# Substitutions in a minibinder against a Bacteroidota nucleotidyltransferase

The target is a nucleotidyltransferase from Bacteroidota: MANEDIRWIQRFNNYRKALARLGEAVALAEERDLSDLEQQGLIQGFEFTFDLAWKTLQDYLRHHNRPNDNGGPNVIITQALEDGIIKGEEAWKAMKKSRDLTSHSYDGETADDIAENILDTYHDLFIQLETRLQLEKINEEKNLFNPNDTE

The starting binder is: SDDEAVEELYRALVRAAAEGSPDVRDLALALLDKLSDILERYGDDFGAIIENDADMLDEMDPKMIVNFAGFYLMLFRIRLERARAARRRR

Here is the predicted structure of the unmutated complex.
Amino acid sequence: MANEDIRWIQRFNNYRKALARLGEAVALAEERDLSDLEQQGLIQGFEFTFDLAWKTLQDYLRHHNRPNDNGGPNVIITQALEDGIIKGEEAWKAMKKSRDLTSHSYDGETADDIAENILDTYHDLFIQLETRLQLEKINEEKNLFNPNDTE
Amino acid sequence: SDDEAVEELYRALVRAAAEGSPDVRDLALALLDKLSDILERYGDDFGAIIENDADMLDEMDPKMIVNFAGFYLMLFRIRLERARAARRRR
Repeated sequence: MANEDIRWIQRFNNYRKALARLGEAVALAEERDLSDLEQQGLIQGFEFTFDLAWKTLQDYLRHHNRPNDNGGPNVIITQALEDGIIKGEEAWKAMKKSRDLTSHSYDGETADDIAENILDTYHDLFIQLETRLQLEKINEEKNLFNPNDTE
Repeated sequence: SDDEAVEELYRALVRAAAEGSPDVRDLALALLDKLSDILERYGDDFGAIIENDADMLDEMDPKMIVNFAGFYLMLFRIRLERARAARRRR
């Protein structure tokens, strides 16, 4: 099975694209204050990237026949924490809460808090996930090319 | 103006998503094409980025498509501001 045919890797490639674009917005926010429109875009980028993150984890868990692979983000994130694919339970729970808040109308104070947390915490969580899944993608490639190496 | 055309496309996209229209993906692509065309005049590589990233739309529900579009519109505005500033330094 070619690497690009594996479902979680296909979605992971899209996740990496989204994260790269989010990093551009984060870098801008470190240079200067964002306008209201720029902040709206940053939060939209966070929403988009978060949705890809948990759906990538869902596809990963399904690929590896893990339990609880057919639930919403809370179920998937909980299983990923138990399996050690992600770490930082309180930070991930806080991020999920922020995502829920963005699904509804929210005021400027809430938007400011979410934007600040994206810059301070959530972007780093996404990078940590990318790093871990990139390692898992490399391990998947090794198994395809060298089936005799470890199992 | 270019600003008005971009804003009209984005509003149409948001409206289509809220109404459950089948046109959401095509409106998103039209918006992205417009952004690419504008920045191409400045030699910016945004069009190549969009071409690489646009197949993500195939896996998105309408709300994700709106968030994708709003995010890329922000990136477009940042790049356009920088490109215009660079020309003004001459």

All structures and changes in binding described here are computed predictions, and none has been checked by experiment.

## Round 1: F71→L

The substitution F71→L, in the binder's helix 4, is expected to enhance affinity. The phenylalanine lies against target R21, L22 and G45, and leucine keeps R21 and G45 while giving up L22. Nearby, binder M74 now reaches target L34, and binder L75 reaches target E24 and A25. The smaller side chain may let the helix settle more closely against the target. This design becomes the current lead.

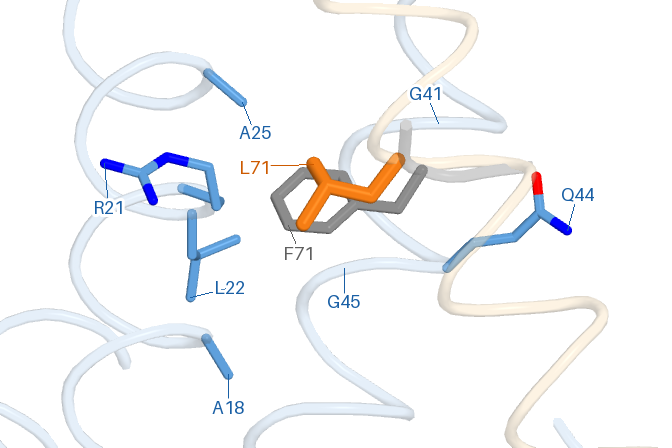
F71→L, with the old side chain in gray, the new one in orange, and target residues including R21, L22 and G45 in blue. Dashes in these pictures mark polar contacts in a single prediction; the text goes by what most predictions agree on, which may be fewer bonds.

## Round 2: N52→E and I78→V

With N52→E in helix 3 and I78→V in helix 4, the predicted effect is positive. Binder residue 52 hydrogen-bonds to target K17 through its backbone both before and after, and valine rests against target L28 just as isoleucine does. These unchanged contacts do not explain the gain, and neither substitution can be credited alone. Both are carried forward.

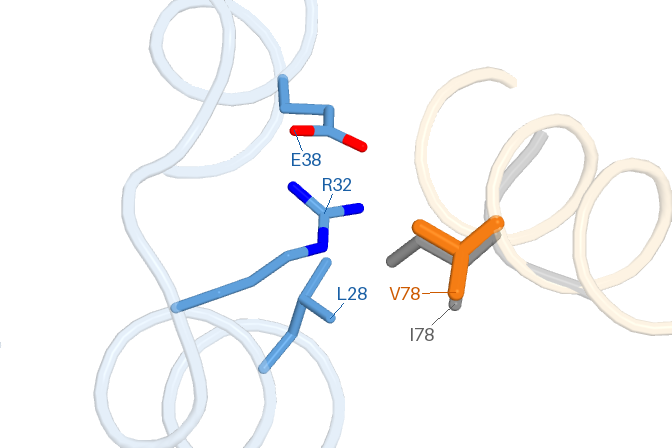
I78→V beside target L28, R32 and E38.

## Round 3: M74→Q

M74→Q, in helix 4, is expected to reduce affinity sharply. Methionine fits among target A25, L34, E38 and G41, whereas glutamine meets only L37 and G41. The backbone hydrogen bond from binder V66 to target Q44 also disappears. The side chains are similar in length, so the likely problem is a polar amide in a largely nonpolar pocket. The current lead keeps M74.

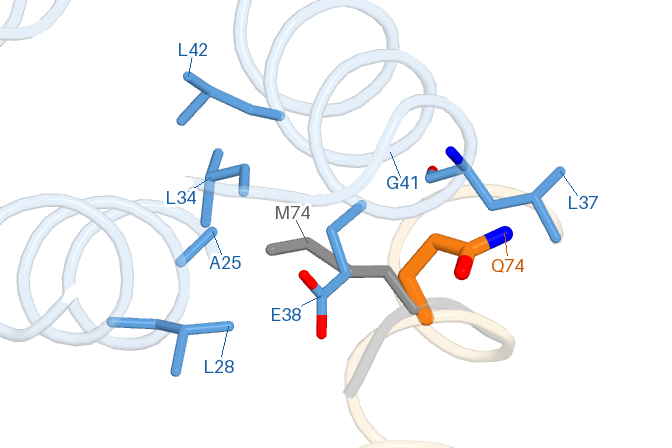
M74→Q among target residues including A25, L34, L37, E38 and G41.

## Round 4: I49→E and R77→L

Combining I49→E in helix 3 with R77→L in helix 4 makes the design less likely to bind, by the model. Glutamate keeps isoleucine's contact with target R21 and adds a salt bridge to it, while binder Y72 gains a hydrogen bond to the same arginine. Binder residue 77 touches target L37 either way.

However, the new glutamate also sits close to target E24. That repulsion may outweigh the added bonds, although the loss of the binder's arginine could matter too. Neither substitution is kept.

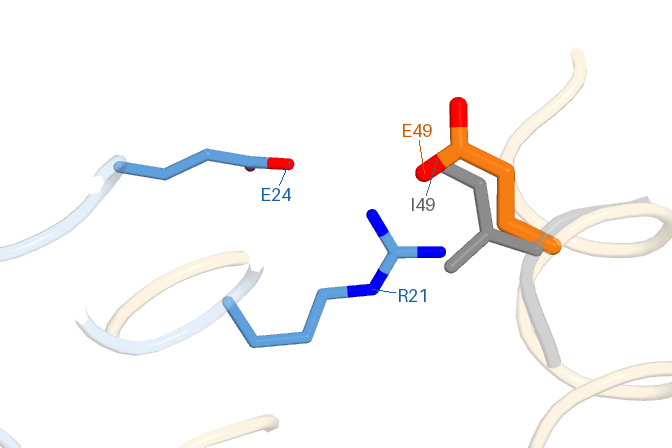
I49→E with target R21 and E24.

## Round 5: I49→Y and N67→H

For I49→Y in helix 3 together with N67→H in helix 4, the predicted effect is negative. Tyrosine stays against target R21 and extends to E24, forming a hydrogen bond there. Histidine retains asparagine's contacts with target Q44 and E47, reaches F48, and hydrogen-bonds to E47.

The added contacts do not account for the loss. One possibility is that the new bonds fail to repay the cost of pulling polar groups out of water. The current lead stands.

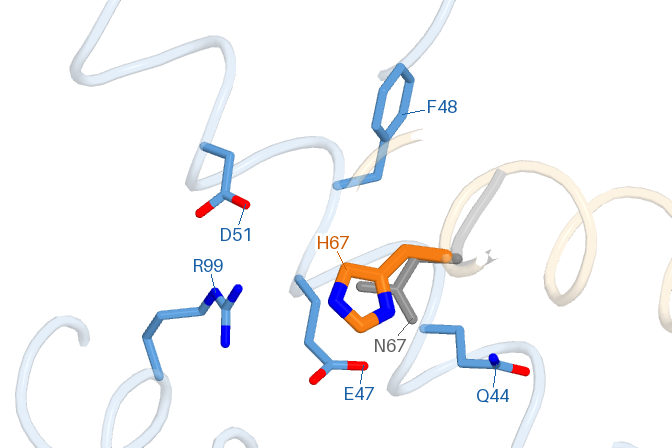
N67→H near target Q44, E47 and F48.

## Round 6: D53→K

The charge reversal D53→K, in helix 3, is expected to reduce affinity. Aspartate lies against target K17 and forms a salt bridge with target R21. Lysine finds no lasting partner, and binder M56 loses its contact with K17 as well. A positive side chain is probably pushed away by this positive patch, so D53 stays.

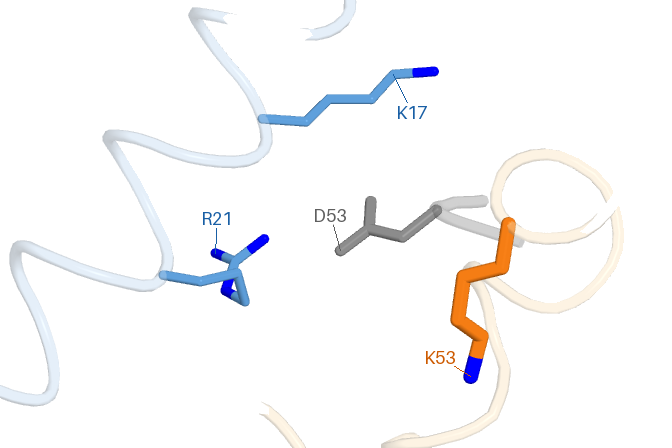
D53→K with target K17 and R21.

## Round 7: F68→Y

By the model, F68→Y in helix 4 leaves the design less likely to bind. Both rings lie against target F48, so the contacts alone offer no explanation. Tyrosine differs only by a hydroxyl, which gains no hydrogen bond to the target and may be costly to bury. The substitution is dropped.

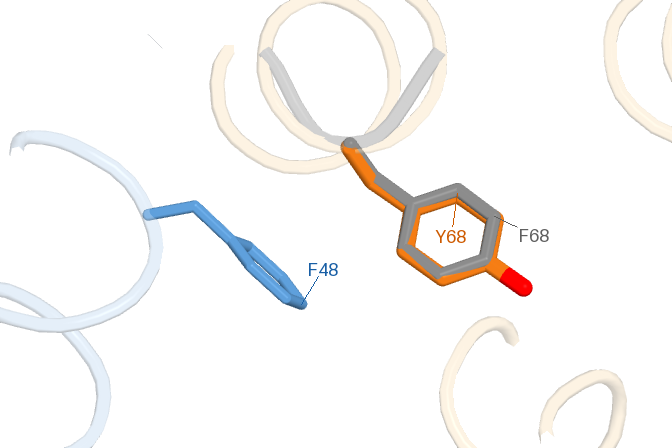
F68→Y beside target F48.

## Round 8: L75→F

L75→F, in helix 4, has a negative predicted effect. In the current lead, leucine touches target R21 and E24, and phenylalanine adds A25. Farther along the helix, though, binder V78 loses target L28, and binder R79 loses its salt bridge with target E24. The ring may act as a wedge, gaining a local contact at its neighbors' expense. L75 is retained.

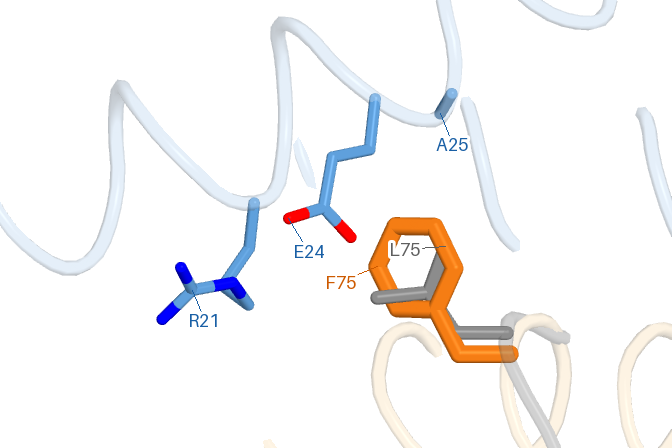
L75→F with target R21, E24 and A25.

## Round 9: M64→Y and F68→W

Together, M64→Y and F68→W in helix 4 are expected to reduce affinity greatly. Methionine lies against target F48, D51 and L52. Tyrosine gives up L52 and forms hydrogen bonds to target D51 and K55. Tryptophan keeps target F48 and adds A18, and binder E52 gains a salt bridge with target R21.

Against these gains, binder Y10 and V66 lose their hydrogen bonds to target Q44, and binder N67 parts from target E47. The combined bulk plausibly disturbs that neighboring region, though the share of each substitution is unknown. Both are discarded.

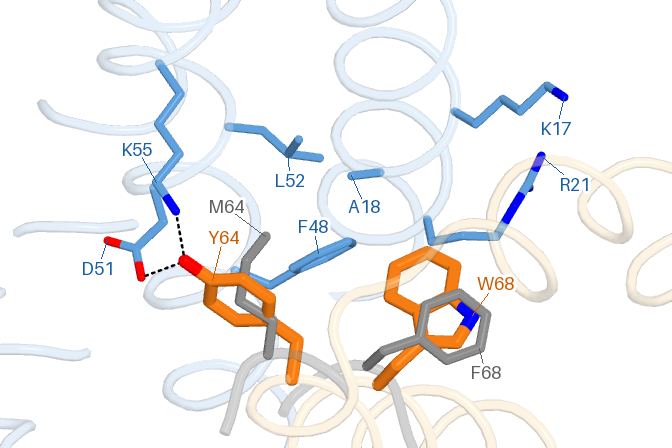
M64→Y and F68→W among target residues including A18, F48, D51, L52 and K55.

## Round 10: F68→E

The predicted effect of F68→E, in helix 4, is negative. Glutamate still touches target F48, but it brings a carboxylate where phenylalanine offers a nonpolar ring. With no salt bridge to the target, that charge probably pays an uncompensated price for shedding water. The current lead is unchanged.

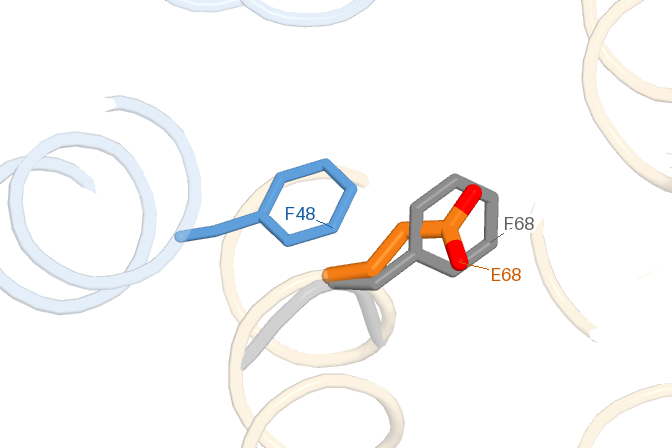
F68→E beside target F48.

## Round 11: L71→Y and V78→I

With L71→Y and V78→I, both in helix 4, the design is far less likely to bind, by the model. Tyrosine adds target Q44 and F48 to leucine's contacts with R21 and G45, while binder residue 78 moves from target L28 to L37 and E38. Binder V66, Y72 and M74 lose their links to target Q44, R21 and A25, respectively.

Such scattered changes suggest a shifted pose. Tyrosine is the likelier cause, since isoleucine reaches L28 in the starting design, but this round does not separate the two. Neither is adopted.

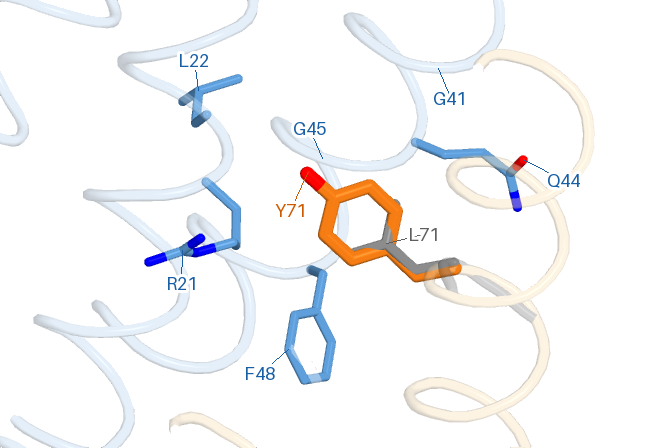
L71→Y, with the old binder laid onto the new pose, near target R21, Q44, G45 and F48.

## Round 12: N67→M and Y72→I

The helix 4 pair N67→M and Y72→I is expected to reduce affinity. Methionine keeps target Q44 and E47 and adds F48, and isoleucine touches target R21 as tyrosine does. The losses lie elsewhere: binder I49 leaves target R21, binder M64 leaves target D51, and the backbone of binder V66 no longer bonds to target Q44. These indirect changes may explain the result, and the pair is set aside.

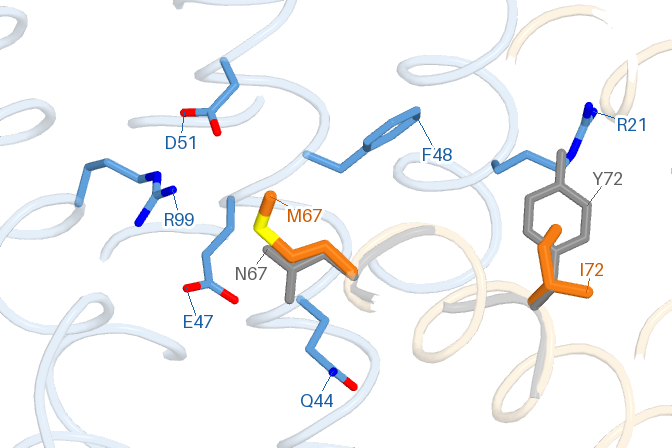
N67→M and Y72→I near target R21, Q44, E47 and F48.

## Round 13: V66→Y and N67→R

For V66→Y with N67→R, in helix 4, the predicted effect is strongly negative. Valine's backbone hydrogen bond to target Q44 gives way to a glancing contact from tyrosine. Arginine keeps asparagine's contacts and forms a salt bridge with target E47, but it also approaches the positive target R99. Binder M64 again loses target D51. Both repulsion and the missing bond could contribute, and the current lead keeps V66 and N67.

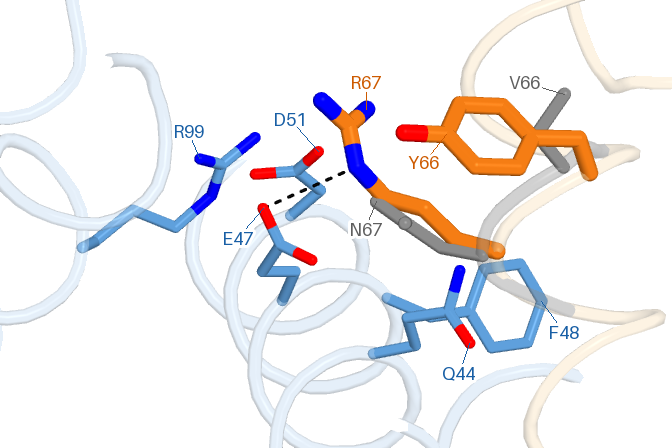
V66→Y and N67→R near target Q44, E47, D51 and R99.

## Round 14: M64→H

M64→H, in helix 4, makes the design much less likely to bind, by the model. Histidine keeps target F48 and D51 and adds a hydrogen bond to D51, yet loses L52. Tyrosine makes a similar trade in round 9, which suggests that methionine's flexible, nonpolar reach is worth more here than a polar bond. M64 stays.

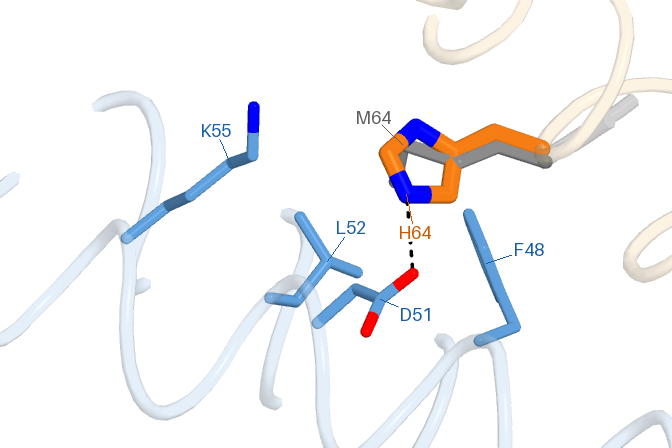
M64→H with target F48, D51, L52 and K55.

## Round 15: L27→K and F68→M

L27→K in helix 2 and F68→M in helix 4 are together expected to enhance affinity. Binder residue 27 has no persistent contact with the target in either form, and methionine takes over phenylalanine's place against target F48. Binder F46 gains contact with target R21, while binder E52 loses its backbone bond to target K17.

Methionine is nonpolar like phenylalanine but more flexible, and it lacks the polar groups of tyrosine and glutamate and the bulk of tryptophan. It may therefore fit more easily, though an indirect effect of K27 cannot be excluded. Both substitutions enter the current lead.

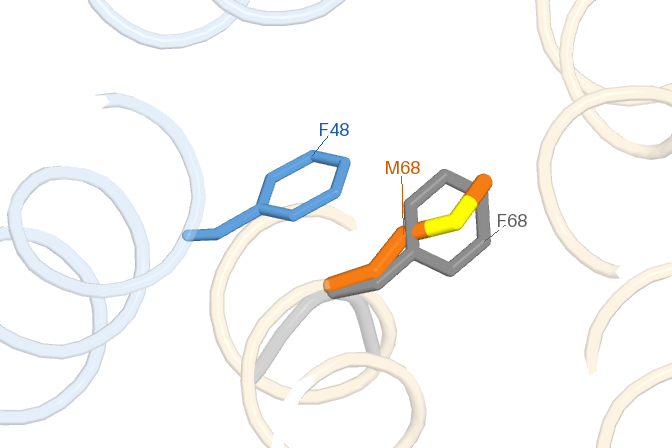
F68→M beside target F48.

## Round 16: M56→A and E59→D

With M56→A and E59→D, both in helix 3, predicted affinity is about the same. Alanine keeps target N14 but loses methionine's contacts with K17 and F48. Aspartate preserves the salt bridge to target R7 and the hydrogen bond to N14, while dropping the bridge to R11. The lost contacts may contribute little, or the substitutions may offset each other. The current lead is kept.

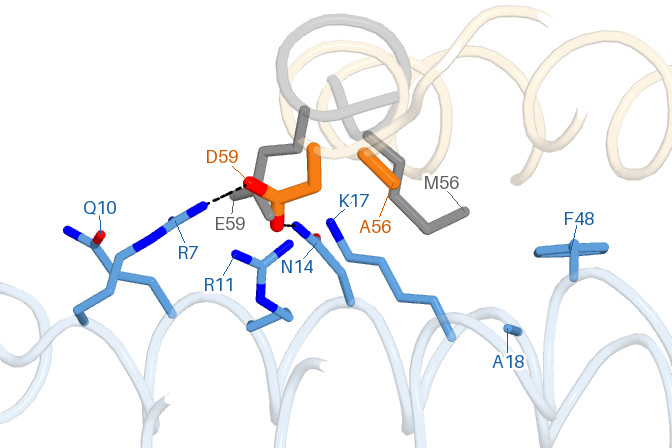
M56→A and E59→D near target R7, R11, N14, K17 and F48.

## The final design

The best design comes from round 15 and carries L27→K, N52→E, F68→M, F71→L and I78→V. By the model, it is far more likely to bind than the starting design, and its interface is predicted with confidence.

Its sequence is: SDDEAVEELYRALVRAAAEGSPDVRDKALALLDKLSDILERYGDDFGAIIEEDADMLDEMDPKMIVNMAGLYLMLFRVRLERARAARRRR

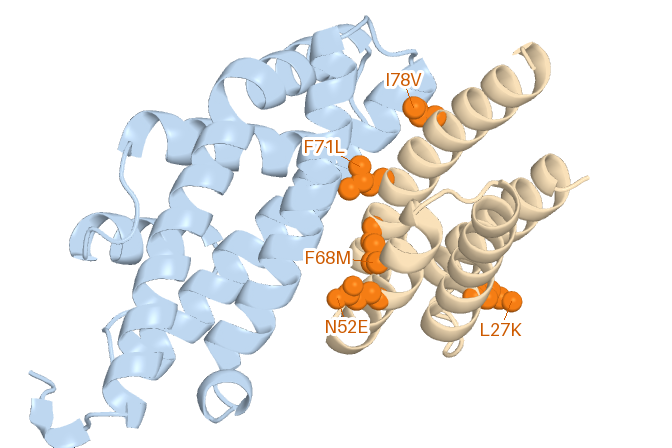
The final complex, with the target in pale blue, the binder in pale orange, and side chains that differ from the start as orange spheres.

## What this target wants from a binder

The predictions favor an interface carried by moderately sized nonpolar side chains on the binder's helix 4. M64 lies by target L52, M68 by target F48, L71 by target R21 and G45, and M74 by target A25 and L34. Binder L75 and V78 continue this strip toward target L28.

Around the strip, the favored designs keep matched polar partners. Binder D53 faces the target's positive K17 and R21, an acidic residue at binder position 59 meets target R7, and binder R79 and R82 pair with target E24 and E31. Binder Y10 and the V66 backbone hydrogen-bond to target Q44, beside the binder's small, neutral N67.

The predictions disfavor polar replacements at binder positions 64, 68 and 74, a positive charge at 53, and aromatic rings at 71 and 75. Paired substitutions also suggest caution with a negative charge at 49 or a positive one at 67, where a salt bridge comes with a like charge nearby. Overall, they favor side chains that preserve their neighbors' fit over those that merely add contacts of their own.